# Mutating a minibinder against 7,8-dihydroneopterin aldolase

The target is 7,8-dihydroneopterin aldolase from Actinomycetota.

Target sequence: MAARQIIQGEPIVDTVFLRGIKVIARHGVLDLEKAIPQPFEIDLAVHGDFREAGQTDALDKAVDYSTLGSLAVEIATSRSFNLIEALAEAIAQVILSLSGVAEVEVTVRKMKAPVAFELDHAGVTMRRTLG

Starting binder: GEEEEFIEYAEELAEDAFSLREMAKAVFEAAVKVFELNESEKELFRKDADTLVERNRRYANRKLTEKQRKHWLKALLHLGNLLRQYIEIKRAKQ

The two are predicted to dock like this:
Amino acid sequence: MAARQIIQGEPIVDTVFLRGIKVIARHGVLDLEKAIPQPFEIDLAVHGDFREAGQTDALDKAVDYSTLGSLAVEIATSRSFNLIEALAEAIAQVILSLSGVAEVEVTVRKMKAPVAFELDHAGVTMRRTLG
Amino acid sequence: GEEEEFIEYAEELAEDAFSLREMAKAVFEAAVKVFELNESEKELFRKDADTLVERNRRYANRKLTEKQRKHWLKALLHLGNLLRQYIEIKRAKQ
């Protein structure tokens, strides 16, 4: 990929995404939250240059969203974190190790957060880049 | 069932609870009675309730507004429901 023109100094950034991955998992600082699985949701947005996959229709040039989702689900269900930030970080790091991934955005939503006010969920969104 | 009985009794006991700490005690008493908690189960709930109170010290000993009472009761009832699920699993294995 020797010469890709960057117009006005901005690189081309395409996105492969999953939204609303539902998992039942054990995350939180309370002992009961670690003992009893609770509902969480995960969104993934993976940024890169996907023009070759689009131009060639070649499966081996694509970032596979099924693989992205499977990795996120495996981390969320096989591990237990005190903080949703730590869960999001762990997911981000594994996804960044995949070929063709320049940046990942991970959102984790805790659907039943113990708080003093009415809300639909609490959550964190993290962006991480290949460094 | 047992979940509904717990909620109703906890709401009754919490009527006179004005702070988060008092509400936690009320919900604890309801759980003890309705779920017939043994000592290890009592300690489990008490530890998590104490953690919740400690992380929310601004509400621990102060009179809550009616909206705050409603939402803290909901959070404590949720914790009680987690305990109920835990007990169901643990006692089934005995």

All structures and binding effects described here are computed predictions, not laboratory measurements.

## K47R and L82A

How does the starting binder respond to K47R and L82A?

The pair is expected to reduce affinity greatly. Originally, binder Lys47 forms a salt bridge with target Asp31, and Leu82 nestles among target Leu32, Glu33, Ile36 and Gln38. The mutant cannot be placed reliably. Since arginine keeps the charge, the loss of leucine's nonpolar bulk seems the likelier cause.

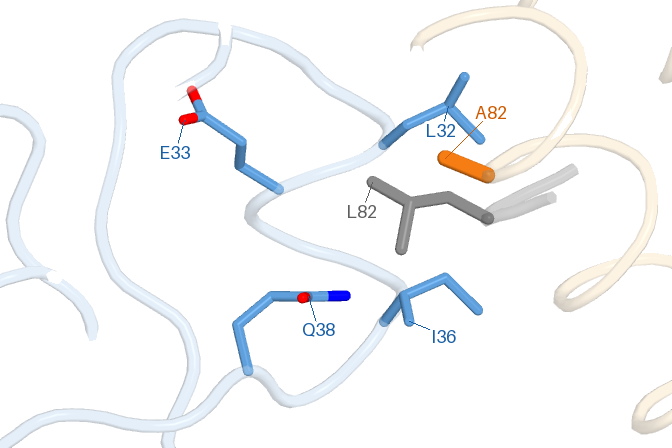
L82A by target Leu32, Glu33, Ile36 and Gln38, with the old side chain gray, the new one orange and target residues blue. Dashes in these pictures mark polar contacts in a single prediction; the description keeps to bonds found in a majority of the models.

## Y59F and L83V

What follows from making Y59F and L83V instead?

Predicted affinity falls. Binder Phe59 still meets target Ala116 and Val83 still meets target Leu32. Binder Leu44 and Lys47 gain packing against target Asp31, but binder Tyr86 loses Leu32. The shorter valine may unsettle this cluster, though neither mutation is tested alone.

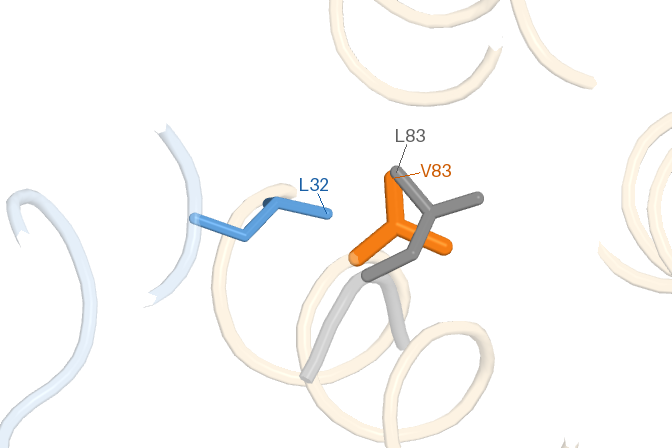
L83V beside target Leu32.

## L44V

Does shortening a binder side chain through L44V matter?

It is expected to enhance affinity, so this design becomes the incumbent, the best so far and the base for further mutations. Both leucine and valine touch target Leu32 from helix 3. The compact valine may fit more comfortably, but the contacts do not show why.

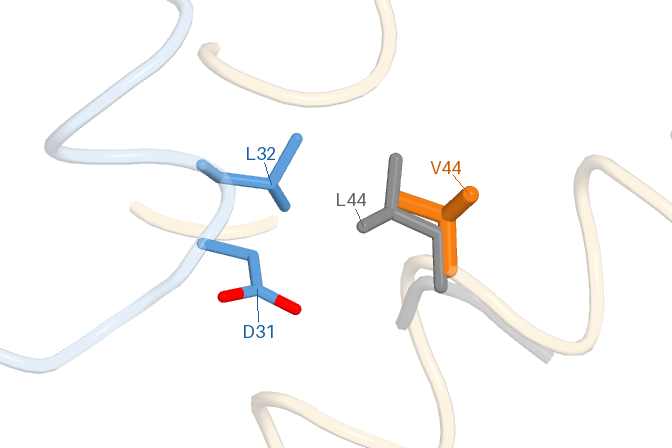
L44V near target Asp31 and Leu32.

## V44M and Y86Q

How do V44M and Y86Q compare with the incumbent?

They are expected to reduce affinity. Binder Met44 only grazes target Leu32, which valine packs against. Gln86 keeps target Leu32 and Ile36 but lacks tyrosine's contact with Ala35. Either loss of nonpolar packing could be responsible.

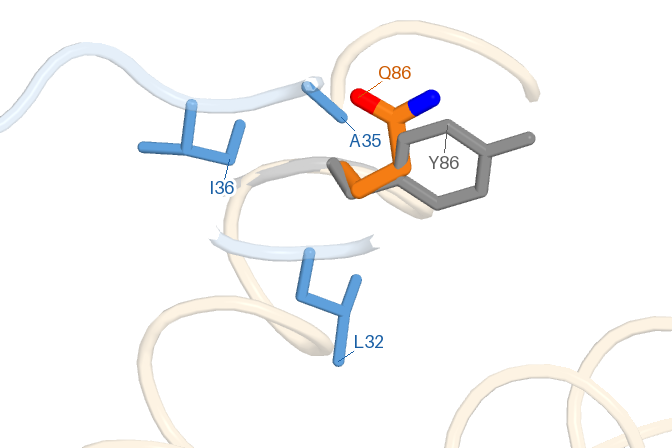
Y86Q with target Leu32, Ala35 and Ile36.

## L52F, H71N, W72F and H78Y

What is the net effect of L52F, H71N, W72F and H78Y?

Modelled affinity is about the same, and the incumbent stays. Binder Phe52 retains target Pro114, and Tyr78 also reaches it while preserving a hydrogen bond to target Gln38. Meanwhile, Asn71 gives up target Glu118, Phe72 loses target Pro114 and Val115, and binder Tyr59 leaves target Ala116. Gains and losses may cancel.

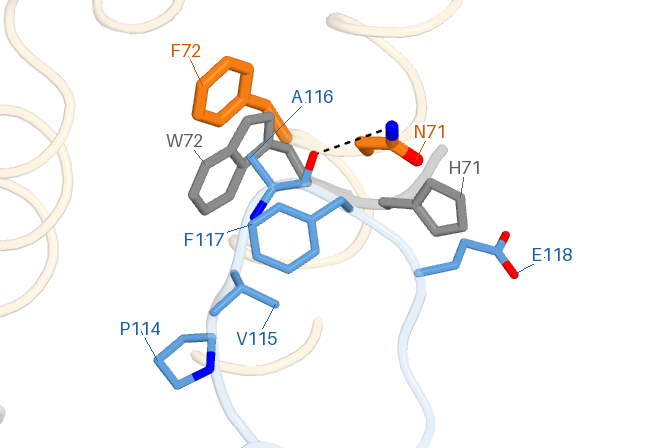
H71N and W72F along target Pro114 to Glu118.

## V44S, K47G, H71F and Q85E

Where do V44S, K47G, H71F and Q85E leave the binder?

A large drop in affinity is predicted, with no dependable bound structure. Glycine cannot make Lys47's salt bridge to target Asp31 and tends to destabilize helices, while serine offers target Leu32 less nonpolar surface. The other mutations alter residues that meet target Ala116 to Glu118 and Ile36, so the cause remains unresolved.

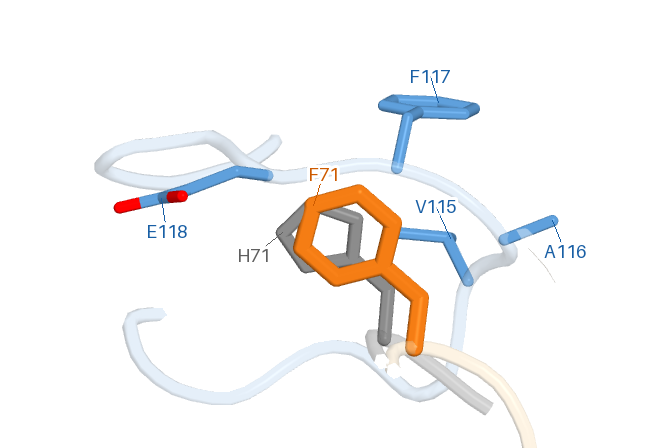
H71F near target Val115 to Glu118.

## H71N

What does H71N do alone?

It is expected to leave affinity about level and is not kept. Binder His71 hydrogen-bonds to the backbone of target Glu118, whereas asparagine bonds to that of Ala116. Both pack against target Ala116 and Phe117, so one backbone bond apparently substitutes for the other.

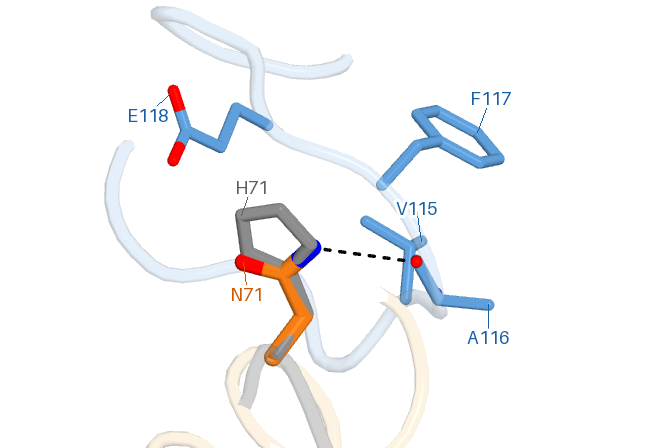
H71N alongside target Val115 to Glu118.

## L79I

Does moving a side-chain branch through L79I make a difference?

Predicted affinity hardly changes, so leucine stays. Binder residue 79 trades target Leu32 for Leu30, and binder Trp72 loses target Pro114. Exchanging one nonpolar partner for another plausibly comes out even.

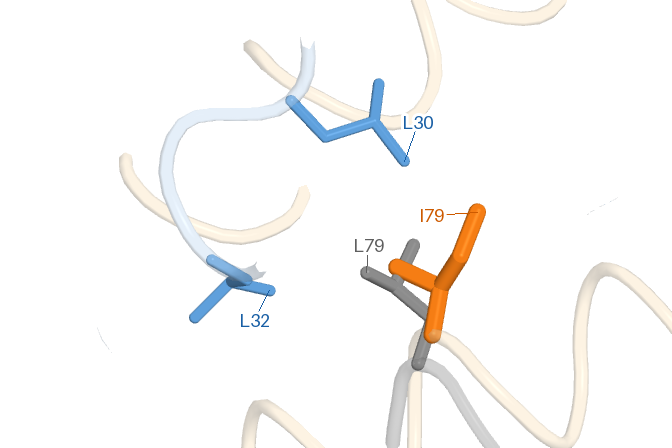
L79I with target Leu30 and Leu32.

## D48H, R55S, Q68S and Q85V

How does a design with D48H, R55S, Q68S and Q85V fare?

Its expected affinity is far lower, and its placement uncertain. In the incumbent, binder Asp48 hydrogen-bonds to the backbone of target Asp31 and Leu32, despite the nearby like charge. Histidine may not reproduce that geometry. Binder Arg55 and Gln85 also have packing to lose, against target Val29 and Ile36 respectively, while Gln68 is marginal.

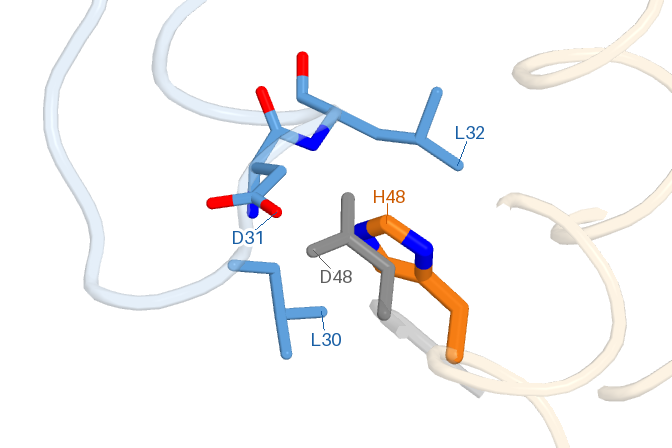
D48H by target Leu30, Asp31 and Leu32.

## L83Q

What happens when L83Q introduces an amide?

The mutation is expected to reduce affinity. Binder Leu83 rests against target Leu32, but glutamine scarcely meets it. A polar group is probably a poor partner for that hydrocarbon side chain.

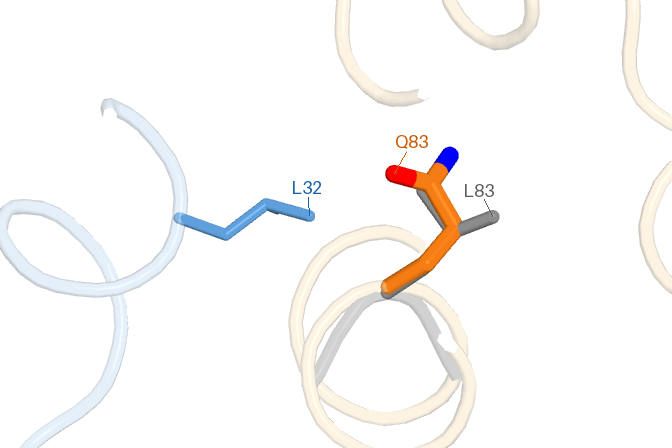
L83Q next to target Leu32.

## M23L, L52F, H71N and H78Y

What comes of combining M23L, L52F, H71N and H78Y?

Together they are expected to enhance affinity, and all four join Val44 in the incumbent. Binder Tyr78 keeps histidine's hydrogen bond to target Gln38 and contact with Lys112, and its larger ring adds Ala113 and Pro114. Phe52 holds target Pro114, Asn71 bonds to target Ala116's backbone, and residue 23 stays without a consistent target partner.

Elsewhere, binder Lys74 gains a salt bridge to target Glu118, and binder Ala75 and Leu79 gain target Val115 and Leu30 respectively, although binder Tyr59 and Trp72 lose some packing. This design differs from the earlier neutral combination only in having Leu23 and retaining Trp72, so either or both may matter.

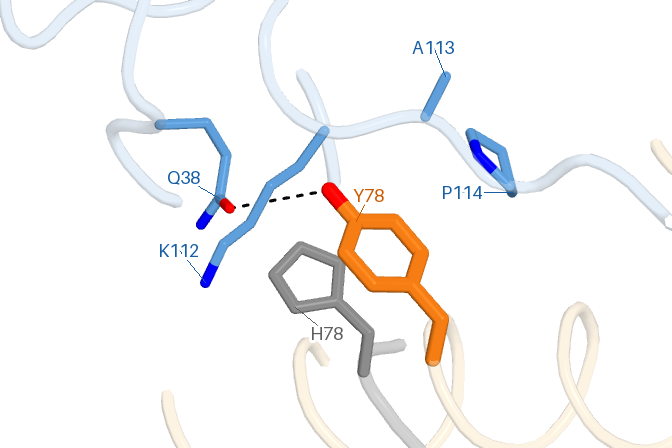
H78Y with target Gln38, Lys112, Ala113 and Pro114.

## T51Y, L79Y, Q85Y and Y86D

How do T51Y, L79Y, Q85Y and Y86D affect the incumbent?

Computed affinity drops sharply, and no trustworthy complex emerges. Binder Thr51 and Leu79 already touch target Leu30, and Gln85 touches target Ile36, so tyrosines may crowd these sites. Aspartate also puts a charge where binder Tyr86 covers the target's nonpolar Leu32, Ala35 and Ile36.

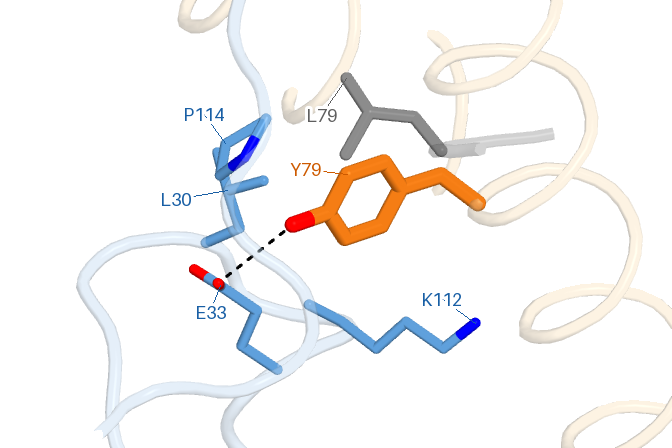
L79Y among target Leu30, Glu33, Lys112 and Pro114.

## L83F

What does an aromatic ring do in L83F?

Lower affinity is expected. Phenylalanine keeps leucine's contact with target Leu32, but binder Val44 loses its own. Alongside the valine and glutamine designs, this suggests that position 83 depends on leucine's shape as well as its nonpolar character.

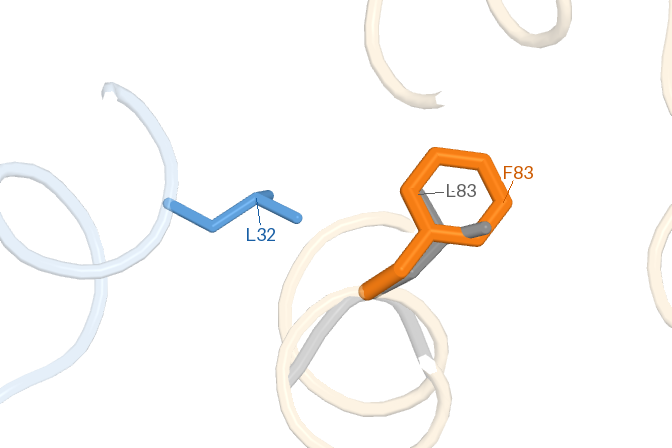
L83F beside target Leu32.

## N71M and L79K

What if the binder carries N71M and L79K?

These are expected to reduce affinity greatly, and the binding arrangement becomes unclear. Methionine's side chain cannot donate asparagine's hydrogen bond to target Ala116. Lysine would bring a charge to leucine's place against target Leu30 and Pro114, where shedding water is probably costly.

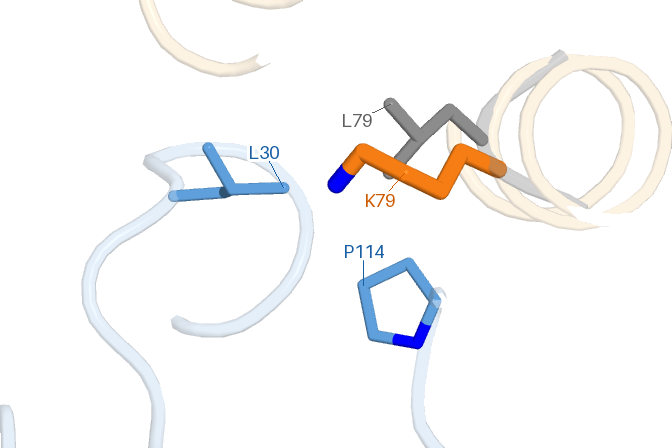
L79K near target Leu30 and Pro114, with the variant overlaid on the earlier design's pose.

## A75L and I89F

How do the larger side chains of A75L and I89F perform?

Predicted binding is much weaker. Binder Leu75 adds target Ala116 to alanine's partners, Pro114 and Val115. However, binder Phe52 and Tyr78 both lose Pro114, and Tyr78 also loses target Ala113, as though leucine wedges the target loop away. Phe89 lacks even isoleucine's faint contact with target Ile36.

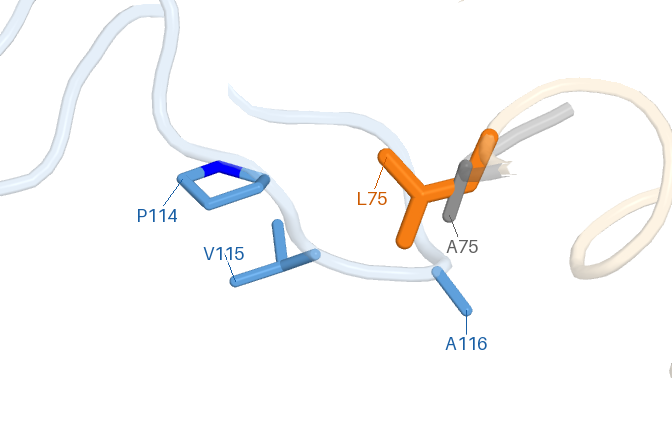
A75L by target Pro114, Val115 and Ala116.

## R55Q, K74P, L82W and Q85S

What results from R55Q, K74P, L82W and Q85S?

Expected affinity falls steeply, with no reliable structure to inspect. Proline removes binder Lys74's salt bridge to target Glu118 and may distort helix 4. Tryptophan may overfill leucine's space among target Leu32, Ile36 and Gln38. The remaining mutations could disturb packing against target Val29 and Ile36.

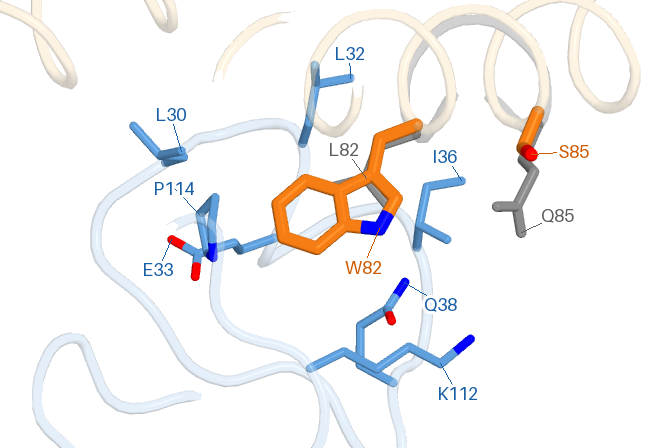
L82W and Q85S near target residues including Leu32, Ile36 and Gln38.

## F28E and L79I

What happens when F28E accompanies L79I?

The pair is expected to enhance affinity, and both enter the incumbent. Binder Ile79 keeps leucine's contacts with target Leu30 and Pro114, and binder Leu82 gains target Glu33. Residue 28, on binder helix 2, has no lasting target contact before or after. The contacts explain little, and because L79I was neutral in a different background, neither mutation can take sole credit.

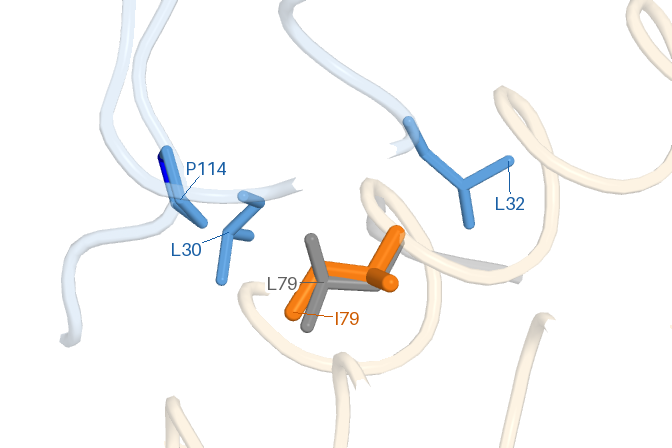
L79I with target Leu30, Leu32 and Pro114.

## K47G, R55A, A75L and I89D

How does the incumbent respond to K47G, R55A, A75L and I89D?

A large reduction in affinity is expected, so none is kept. Gly47 loses the salt bridge to target Asp31, and Ala55 no longer reaches target Val29. Asp89, like isoleucine, only brushes target Ile36. Leu75 retains target Pro114 and Val115, but binder Phe52 and Ile79 lose Pro114 and binder Tyr78 loses target Ala113, again suggesting crowding.

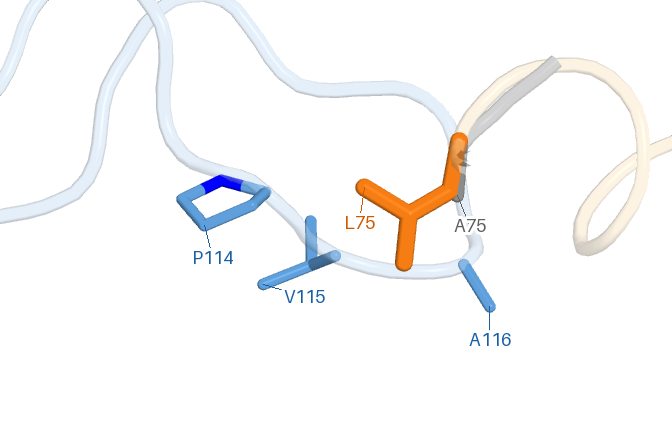
A75L alongside target Pro114, Val115 and Ala116.

## What this target wants from a binder

The best design carries M23L, F28E, L44V, L52F, H71N, H78Y and L79I. Its interface is confidently modelled, and its predicted affinity is far above that of the starting binder.

Its sequence: GEEEEFIEYAEELAEDAFSLRELAKAVEEAAVKVFELNESEKEVFRKDADTFVERNRRYANRKLTEKQRKNWLKALLYIGNLLRQYIEIKRAKQ

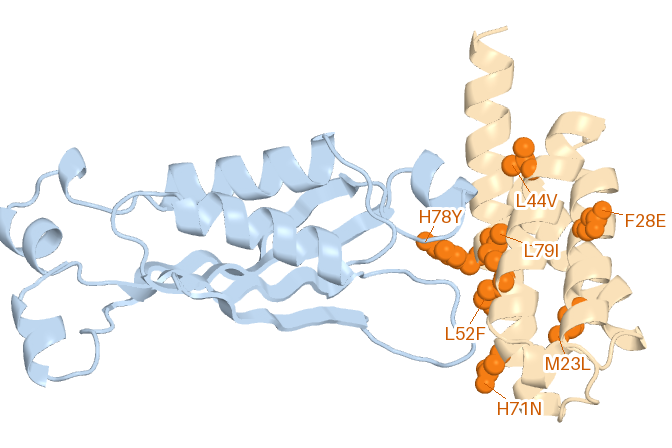
The final complex, with the target pale blue, the binder pale orange and side chains that differ from the start as orange spheres.

The predictions favor closely fitted nonpolar side chains on binder helices 3 and 4 around target Leu30, Leu32 and Ile36: Val44, Ile79 or Leu79, Leu82, Leu83 and the ring of Tyr86. Along the target loop from Lys112 to Ala116, they favor a small Ala75 amid aromatic Phe52, Trp72 and Tyr78.

The favored binder also keeps its polar links. Lys47 and Lys74 pair with target Asp31 and Glu118, Asp48 bonds to the target backbone, and Tyr78 bonds to target Gln38. Binder Thr51 and Arg55 add packing against target Leu30 and Val29, while position 71 accepts histidine or asparagine.

The predictions argue against replacing binder Leu83, enlarging Ala75, putting charge at 79 or 86, drastically resizing Leu82, or placing glycine or proline in the interface helices. Except at position 83, these cautions rest on combined mutations and are correspondingly less certain.